# Mutating a minibinder against a bacterial RHS domain-containing protein

The target was a bacterial RHS domain-containing protein, possibly a single domain of a longer chain.

Target sequence: MVNAHGITWKYDVNGRLVKKLVDKGGYRPLLWRYRWDARSQLTGIETPDGERWEYKYDPFGQRISKRCTSHNKPGMDFHWNGVQLIDEIPVGSDGKPDDENAIRWIYEPGSFTPLARYNKGHLHYAVTDTVGRIQELLAEDGTIVWRGKQQLWGR

Starting binder, a three-helix design of 68 residues: SKNYSKKELVAMGKSFLQILKALYDQPPDEETNRVIRELSRLIAKGKVSKADIRKAEEAINAAQERMQ

The predicted pose of the binder on its target:
């Protein structure tokens, strides 16, 4: 099997990606597999190393969980208020939530633009562009703890 | 003359968008985020081209190479 750059993409009859084969010559081929539910939501990814990741969704189609079902790797829970992501909570391989490392997003009432992020006892203030995308996260003392590349985010 | 219909290209675009979002728990790099934004807009208009699909494929490949 030969293709451009050694990558073969296979789709189901509905146009959804189900397999990606990376064959870089001289190396074992790397196979990715993708699973979909009847609503065309992505429910599973299998990596070349055999890691199986499962995803679950709420009735509105927003992802609420991510789990590794094949290896002892941490998962994630996602809590939503409408279309706003509120919490990102790591879940240990034992199934227990890791609240210490949880990320909470804080929004002004009636706004979809984040005001702040709470993580590990630290409150970081969001500096956003004109369309509400986070450009910087500032510590409480005003120091920059994270900064994105401005020219891509300002378009 | 194309291998895919317009409906199939939109469906492919939707599937790639979900895969890109699933590969990241936090904002992706700037280039990938731009691909996500543009693909979302094209899907909403129902006008996804083969070139748009190729860009999405490149973004998925780059993300997965970082995972390996």
């Amino acid at each position: 099997m030969v293709n451009a750059h050694g990558i073969t993409w296979k789709y189901d009859v509905n146009g959804r990606l189900v397999k990606k084969l990376v064959d870089k010559g001289g190396y074992r081929p790397l196979l990715w597999r993708y699973r979909w539910d009847a609503r065309s939501q992505l429910t599973g990814i299998e990596t070349p190393d055999g890691e199986r990741w499962e995803y679950k969704y709420d009735p509105f189609g927003q992802r609420i969980s991510k789990r590794c079902t094949s290896h002892n790797k941490p998962g994630m829970d996602f809590h939503w208020n409408g279309v706003q992501l509120i919490d990102e909570i790591p879940v240990g391989s034992d199934g227990k939530p890791d609240d210490e490392n949880a990320i909470r997003w804080i929004y002004e009432p009636g706004s979809f633009t984040p005001l702040a992020r709470y993580n590990k006892g630290h409150l970081h203030y969001a500096v956003t562009d004109t369309v509400g995308r986070i450009q910087e996260l500032l510590a409480e003392d005003g120091t920059i703890v994270w900064r994105g590349k401005q020219q891509l985010w300002g378009r | 003359s194309k291998n895919y219909s317009k409906k199939e290209l939109v469906a492919m675009g939707k599937s790639f968008l979900q895969i890109l979002k699933a590969l990241y728990d936090q904002p992706p790099d700037e280039e990938t985020n731009r691909v996500i934004r543009e693909l979302s807009r094209l899907i909403a208009k129902g006008k996804v081209s083969k070139a748009d699909i190729r860009k999405a494929e490149e973004a998925i490949n780059a993300a997965q190479e970082r995972m390996q």

The site lay across the target's strands and adjoining loops. It offered aromatic side chains (W9, Y11, W32, Y34, W36, Y55), aliphatic ones (L17, L42) and positive charges (K20, R63, K66). The starting binder met it mainly with helices 1 and 3.

All structures and binding outcomes here were computed, with no laboratory measurement behind them. Each step introduced mutations into the incumbent, the best design up to that point.

## Step 1: M12L

Binder M12, in helix 1, packed against target Y11 and G15 and shared a backbone hydrogen bond with G15. The predicted affinity of the M12L variant came out far behind the incumbent's, and the mutation was dropped.

Leucine still reached target Y11 but lost G15, and the binder shifted. Branched and shorter than methionine, it may have been unable to lie as closely against this loop.

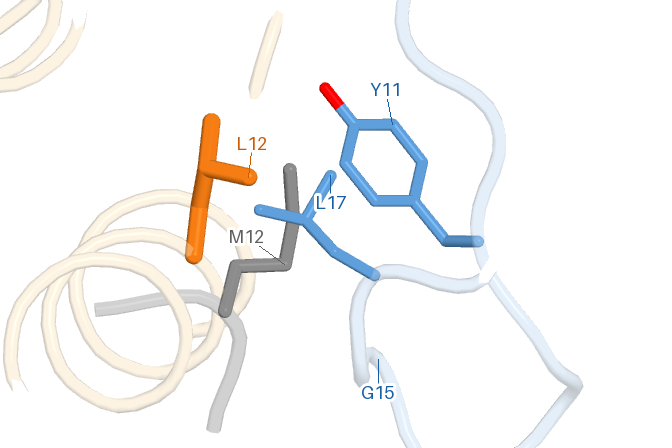
M12L beside target Y11, G15 and L17, with the old side chain gray, the new one orange and target residues blue. These views use one predicted model apiece and draw its polar contacts as dashes; the text goes by what most predictions agree on, which may be fewer bonds.

## Step 2: Q26H

Binder Q26 sat in the loop after helix 1, without lasting target contact. Q26H was predicted to make a better binder, and this variant became the incumbent.

Histidine made no lasting contact either, so the interface did not explain the gain.

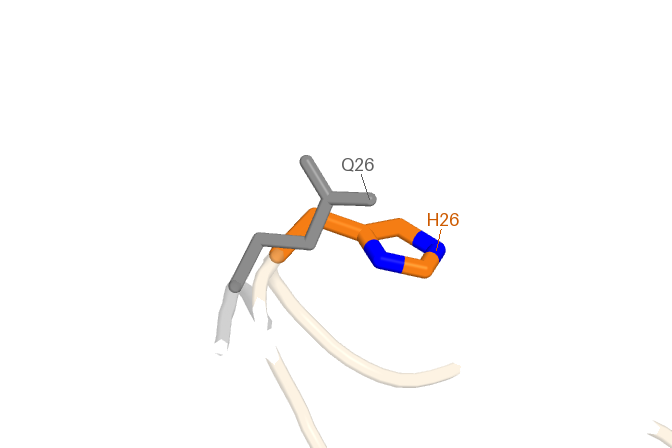
Q26H, with no target residue near enough to be drawn.

## Step 3: E30W/I53F/M67L

In the incumbent, E30 in helix 2 grazed target G148. In helix 3, I53 grazed target Y11 and M67 rested on target W32. Together, the mutations badly hurt predicted binding and were discarded.

The tryptophan packed against target G148 and Q150, the phenylalanine still only brushed Y11, and the leucine lost hold of W32. That loss was a plausible cause, though the three effects could not be separated.

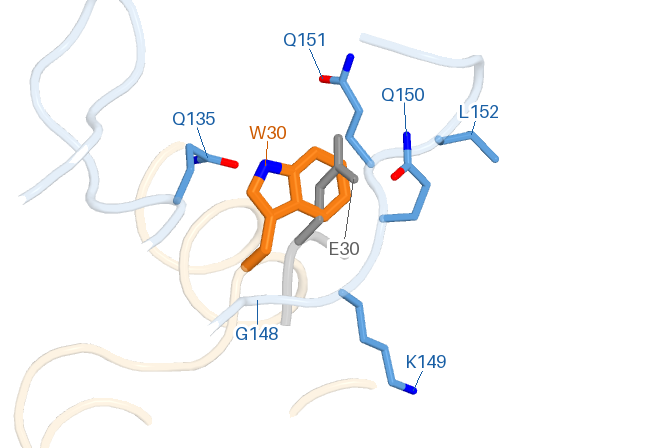
E30W among target Q135, G148, K149 and Q150.

## Step 4: E30Q

Here binder E30, with its light touch on target G148, was mutated alone. Carrying E30Q, the binder was predicted to bind worse than the incumbent, which stayed.

Glutamine packed against target G148 and K149, so added contact did not mean better binding. The mutation removed a negative charge near a lysine, but glutamate had formed no salt bridge there, and the cause remained unclear.

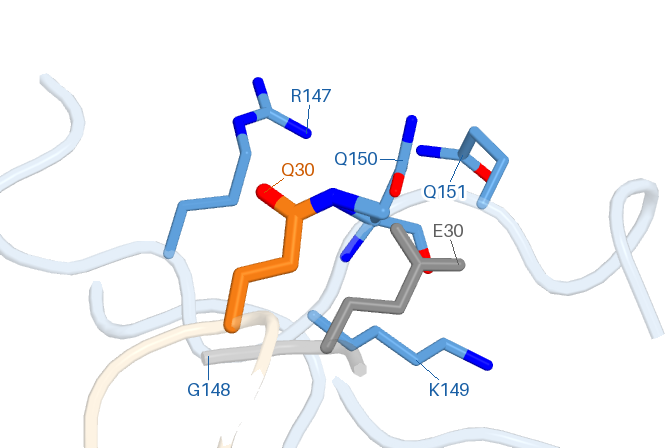
E30Q near target R147, G148, K149 and Q150.

## Step 5: F16N/N61H/Q64E

Binder F16, in helix 1, packed against target W9, Y11 and L17. In helix 3, N61 lay against target I7 and W9, Q64 lay against W32, both hydrogen-bonded to K20, and Q64 also bonded to Y34. The variant's predicted affinity came out ahead, making it the new incumbent.

The binder settled into a shifted pose. N16 traded hydrophobic packing for a hydrogen bond to target Y11, while H61 preserved its predecessor's contacts. E64 formed a salt bridge with target K20, packed against W32 and Y34, and kept the Y34 hydrogen bond. Pairing an acid with the lysine probably helped, but no variant isolated any one of these mutations.

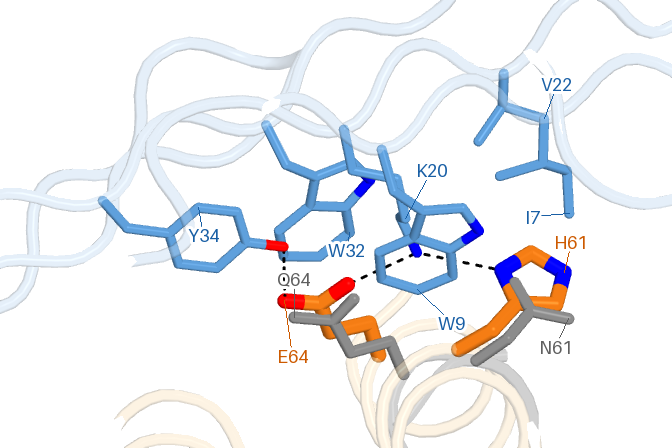
N61H and Q64E with target I7, W9, K20, W32 and Y34.

## Step 6: N16K/R37E/E64K

Binder N16 hydrogen-bonded to target Y11, R37 in helix 2 skimmed target R133, and E64 paired with target K20 beside W32 and Y34. Against the incumbent, these mutations were predicted to leave a far poorer binder, and none was kept.

The variant could not be placed reliably on the target. A lysine at binder position 64 would face target K20, replacing attraction with repulsion, although the other two mutations may have contributed.

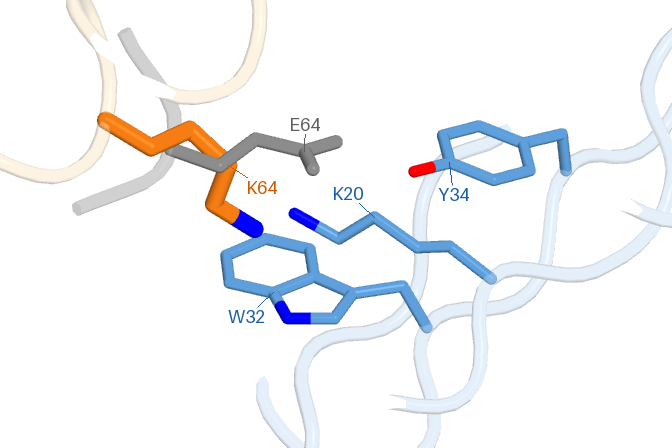
E64K near target K20, W32 and Y34, with the variant laid onto the earlier design's pose.

## Step 7: A11S

Binder A11, in helix 1, only brushed target N14 and G15. A11S neither helped nor hurt predicted binding appreciably, so the incumbent stood.

Serine touched the same loop just as lightly, suggesting that either small side chain suited this edge. Hydrogen bonds appeared elsewhere, linking binder Y24 to target R63 and binder H26 to target E88, without evident benefit.

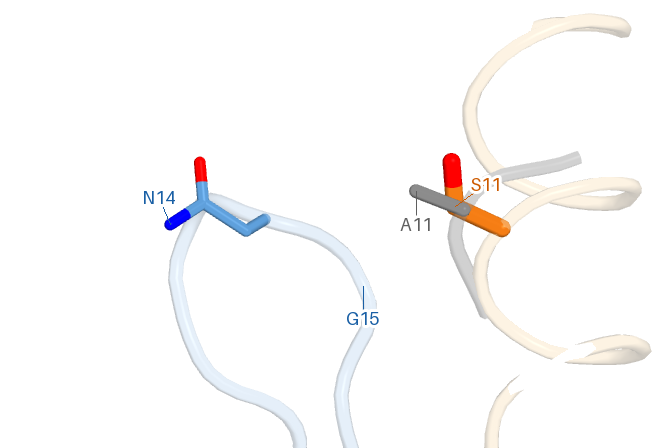
A11S beside target N14 and G15.

## Step 8: M67E

Binder M67, at the end of helix 3, lay against target W32. Carrying M67E, the binder was expected to bind far worse, and the mutation was rejected.

No trustworthy pose emerged. Methionine's flexible, nonpolar chain suits an indole ring, whereas a carboxylate is costly to shield from water there. The glutamate also sat about one helical turn from binder E64, where like charges may have interfered.

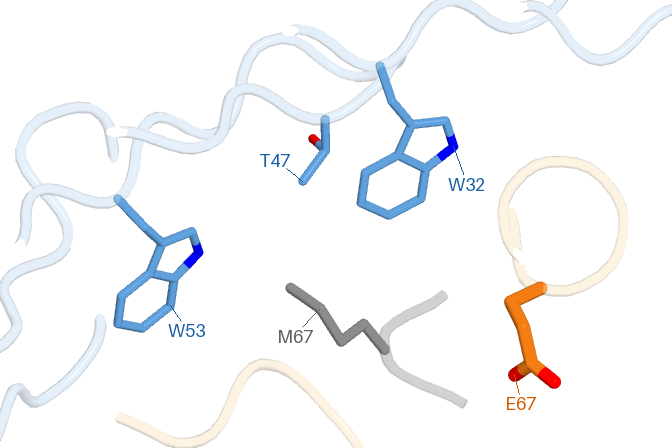
M67E near target W32, T47 and W53, with the variant laid onto the earlier design's pose.

## Step 9: Q68M

Q68, the binder's last residue, also packed against target W32. The computed affinity of the Q68M variant came out about even, and glutamine stayed.

Methionine held on to W32 and reached target P48 as well. A chain end is often mobile, which might explain why the extra packing counted for little.

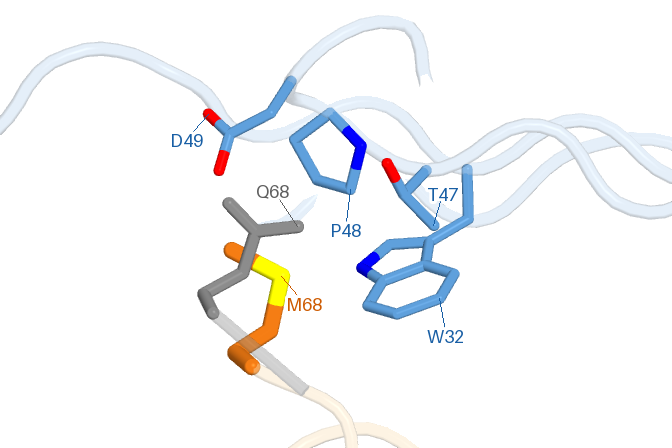
Q68M with target W32, T47, P48 and D49.

## Step 10: D29E/E57W/Q68Y

Binder D29, in a loop, had no persistent target contact. E57, in helix 3, hydrogen-bonded to target N3 and Y11 and lay against W9, while Q68 touched target W32. The combination was predicted to leave a much poorer binder and was set aside.

The pose moved, and none of the new side chains held a contact. Binder I60 lost target W9, and binder E64 lost its W32 packing and Y34 hydrogen bond. Bulky aromatics may have dislodged helix 3, but blame could not be assigned to one mutation.

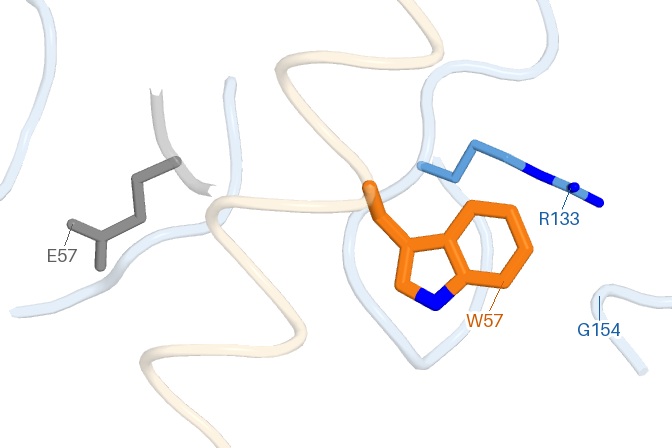
E57W with target R133 and G154, the old binder laid onto the new pose.

## Step 11: H26I

Binder H26 had no regular partner on the target. H26I made little difference to predicted binding, and histidine was retained.

Isoleucine found no partner either. Since such a different side chain did about as well, the gain in step 2 probably did not depend on chemistry unique to histidine.

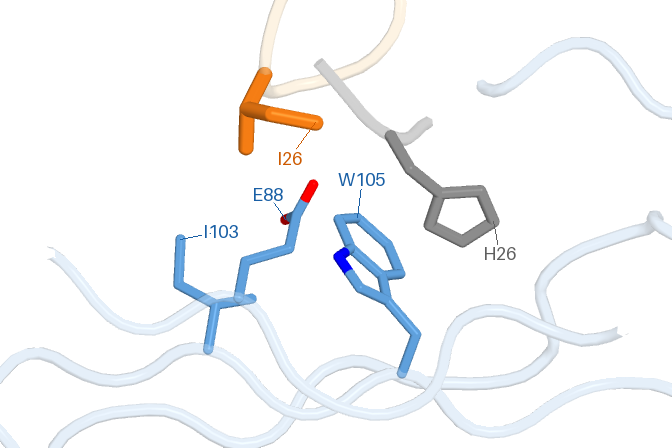
H26I with target E88, I103 and W105, the old binder laid onto the new pose.

## Step 12: S15N

Binder S15, in helix 1, packed against target R16 and W36 and hydrogen-bonded to the backbone of L17. With S15N, the binder was predicted to bind much like the incumbent, which remained in place.

Asparagine kept the packing and bonded to the backbone of target G15 instead. One backbone partner apparently served as well as the other.

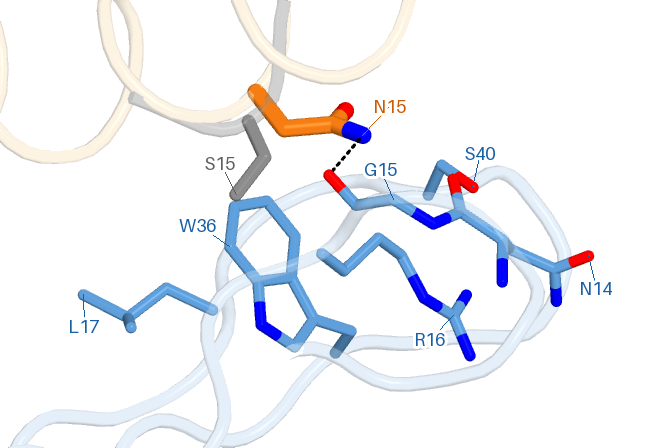
S15N with target G15, R16, L17 and W36.

## Step 13: Y4H/I19L/R54M

Binder Y4, in the opening loop, rested on target M1, and R54 in helix 3 grazed target N3. I19, in helix 1, nestled among target L17, Y34, W36 and L42. The variant's predicted affinity came out roughly level, and it was not adopted.

H4 and M54 only brushed target M1. L19 kept target Y34 and L42, exchanging L17 and W36 for I45. Binder A22 lost target Y55, while other packing appeared, including binder P27 against target W146. The hydrophobic patch seemed to accept either isomer, though opposing effects could have cancelled.

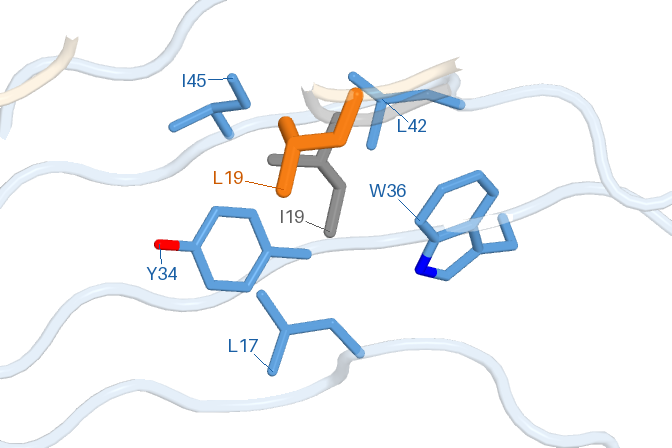
I19L among target L17, Y34, W36, L42 and I45.

## Step 14: E57A

Binder E57, bonded to target N3 and Y11 and packed against W9, was now mutated alone. E57A was predicted to leave binding essentially unchanged and was not carried forward.

Alanine kept the W9 packing but gave up the hydrogen bonds. Binder I60 and H61 slipped off target W9, and M67 off W32, while binder Y4, N16 and D25 gained contacts. Either those gains compensated or the lost interactions were worth little.

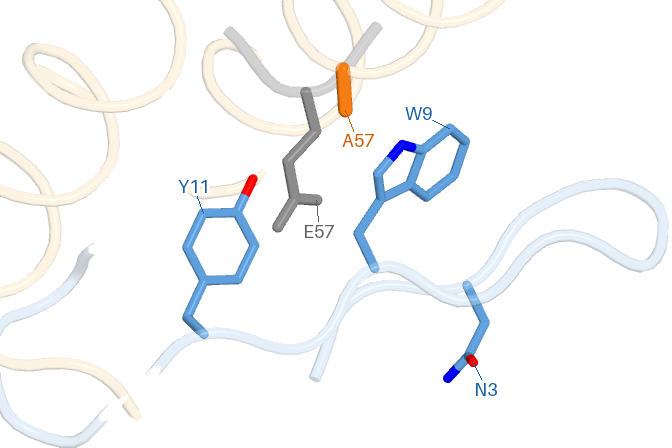
E57A beside target N3, W9 and Y11.

## Step 15: E57G

This mutation removed the side chain through which binder E57 met target N3, W9 and Y11. It had no clear effect on predicted binding, so glutamate stayed.

Glycine scarcely reached target W9, and helix 3 lost the same packing as with alanine, again with gains elsewhere. The glutamate's hydrogen bonds therefore looked dispensable.

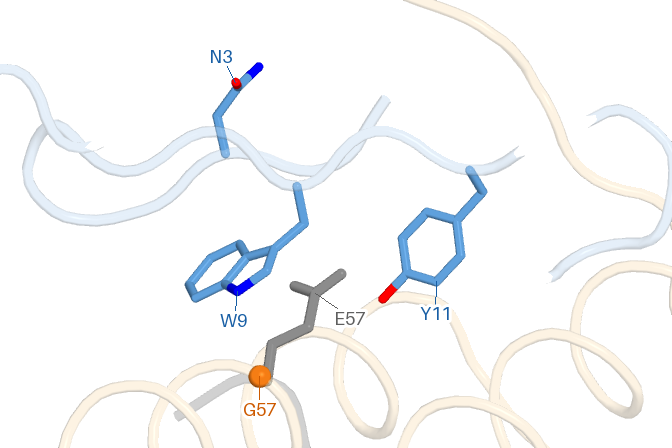
E57G beside target N3, W9 and Y11.

## Step 16: E30L/R37N/E65K

In the incumbent, binder E30 and E65 held no target contact, and R37 just reached target R133. Carrying all three mutations, the binder was predicted to bind about as well as the incumbent, which was kept.

L30 packed against target Q135, N37 still skimmed R133, and K65 stayed free. Binder D25 also picked up target F78. Losing the charge at binder position 30 was tolerated here, so charge alone was a doubtful explanation for step 4.

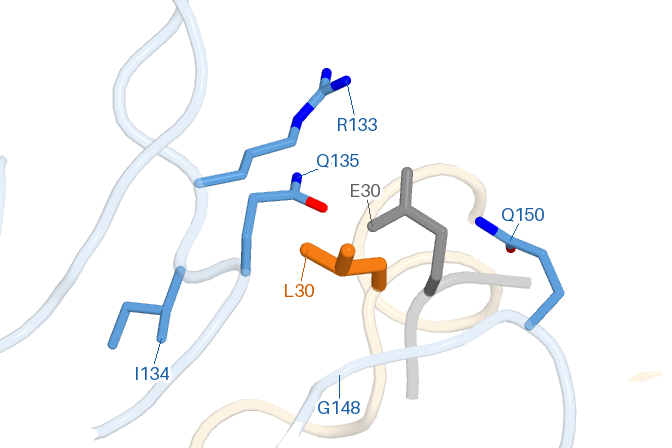
E30L near target R133, Q135, G148 and Q150.

## The final design and what the target wants

The best design carried Q26H from step 2 and F16N/N61H/Q64E from step 5. It was predicted to bind better than the starting design, with a confidently modelled interface.

Final sequence: SKNYSKKELVAMGKSNLQILKALYDHPPDEETNRVIRELSRLIAKGKVSKADIRKAEEAIHAAEERMQ

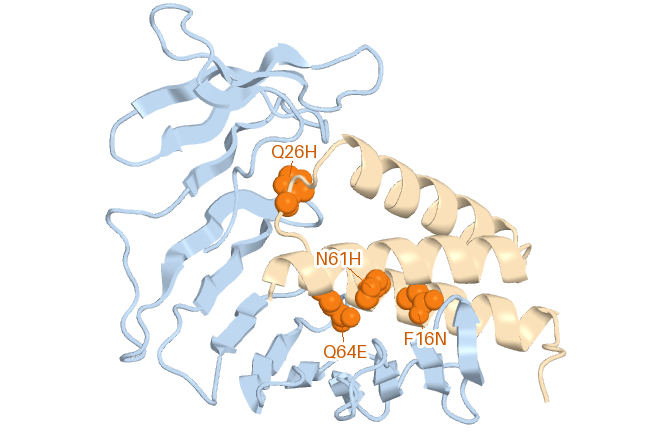
The final complex, with the target pale blue, the binder pale orange and side chains differing from the start as orange spheres.

On binder helix 1, the predictions favored methionine at 12 against target Y11 and G15, a small polar residue at 15 to bond with the target backbone, and an aliphatic residue at 19 in the patch around target Y34 and L42. Binder Q18 bonded to the backbone of target S40 and L42, and D25 paired with target R63 and K66, but neither was tested by mutation.

On helix 3, they favored methionine at 67 against target W32. They also favored glutamate at 64 and histidine at 61, both facing target K20, as a set with asparagine at 16 in helix 1. Binder position 57 tolerated small residues, and position 26 did better with histidine or isoleucine than with glutamine, for reasons the contacts did not reveal.

The predictions argued against leucine at binder position 12, glutamine at 30 and glutamate at 67. Lysine at 64, leucine at 67 and large aromatics at 57 or 68 were also suspect, though seen only in combinations. Extra contacts around the rim brought no predicted gain.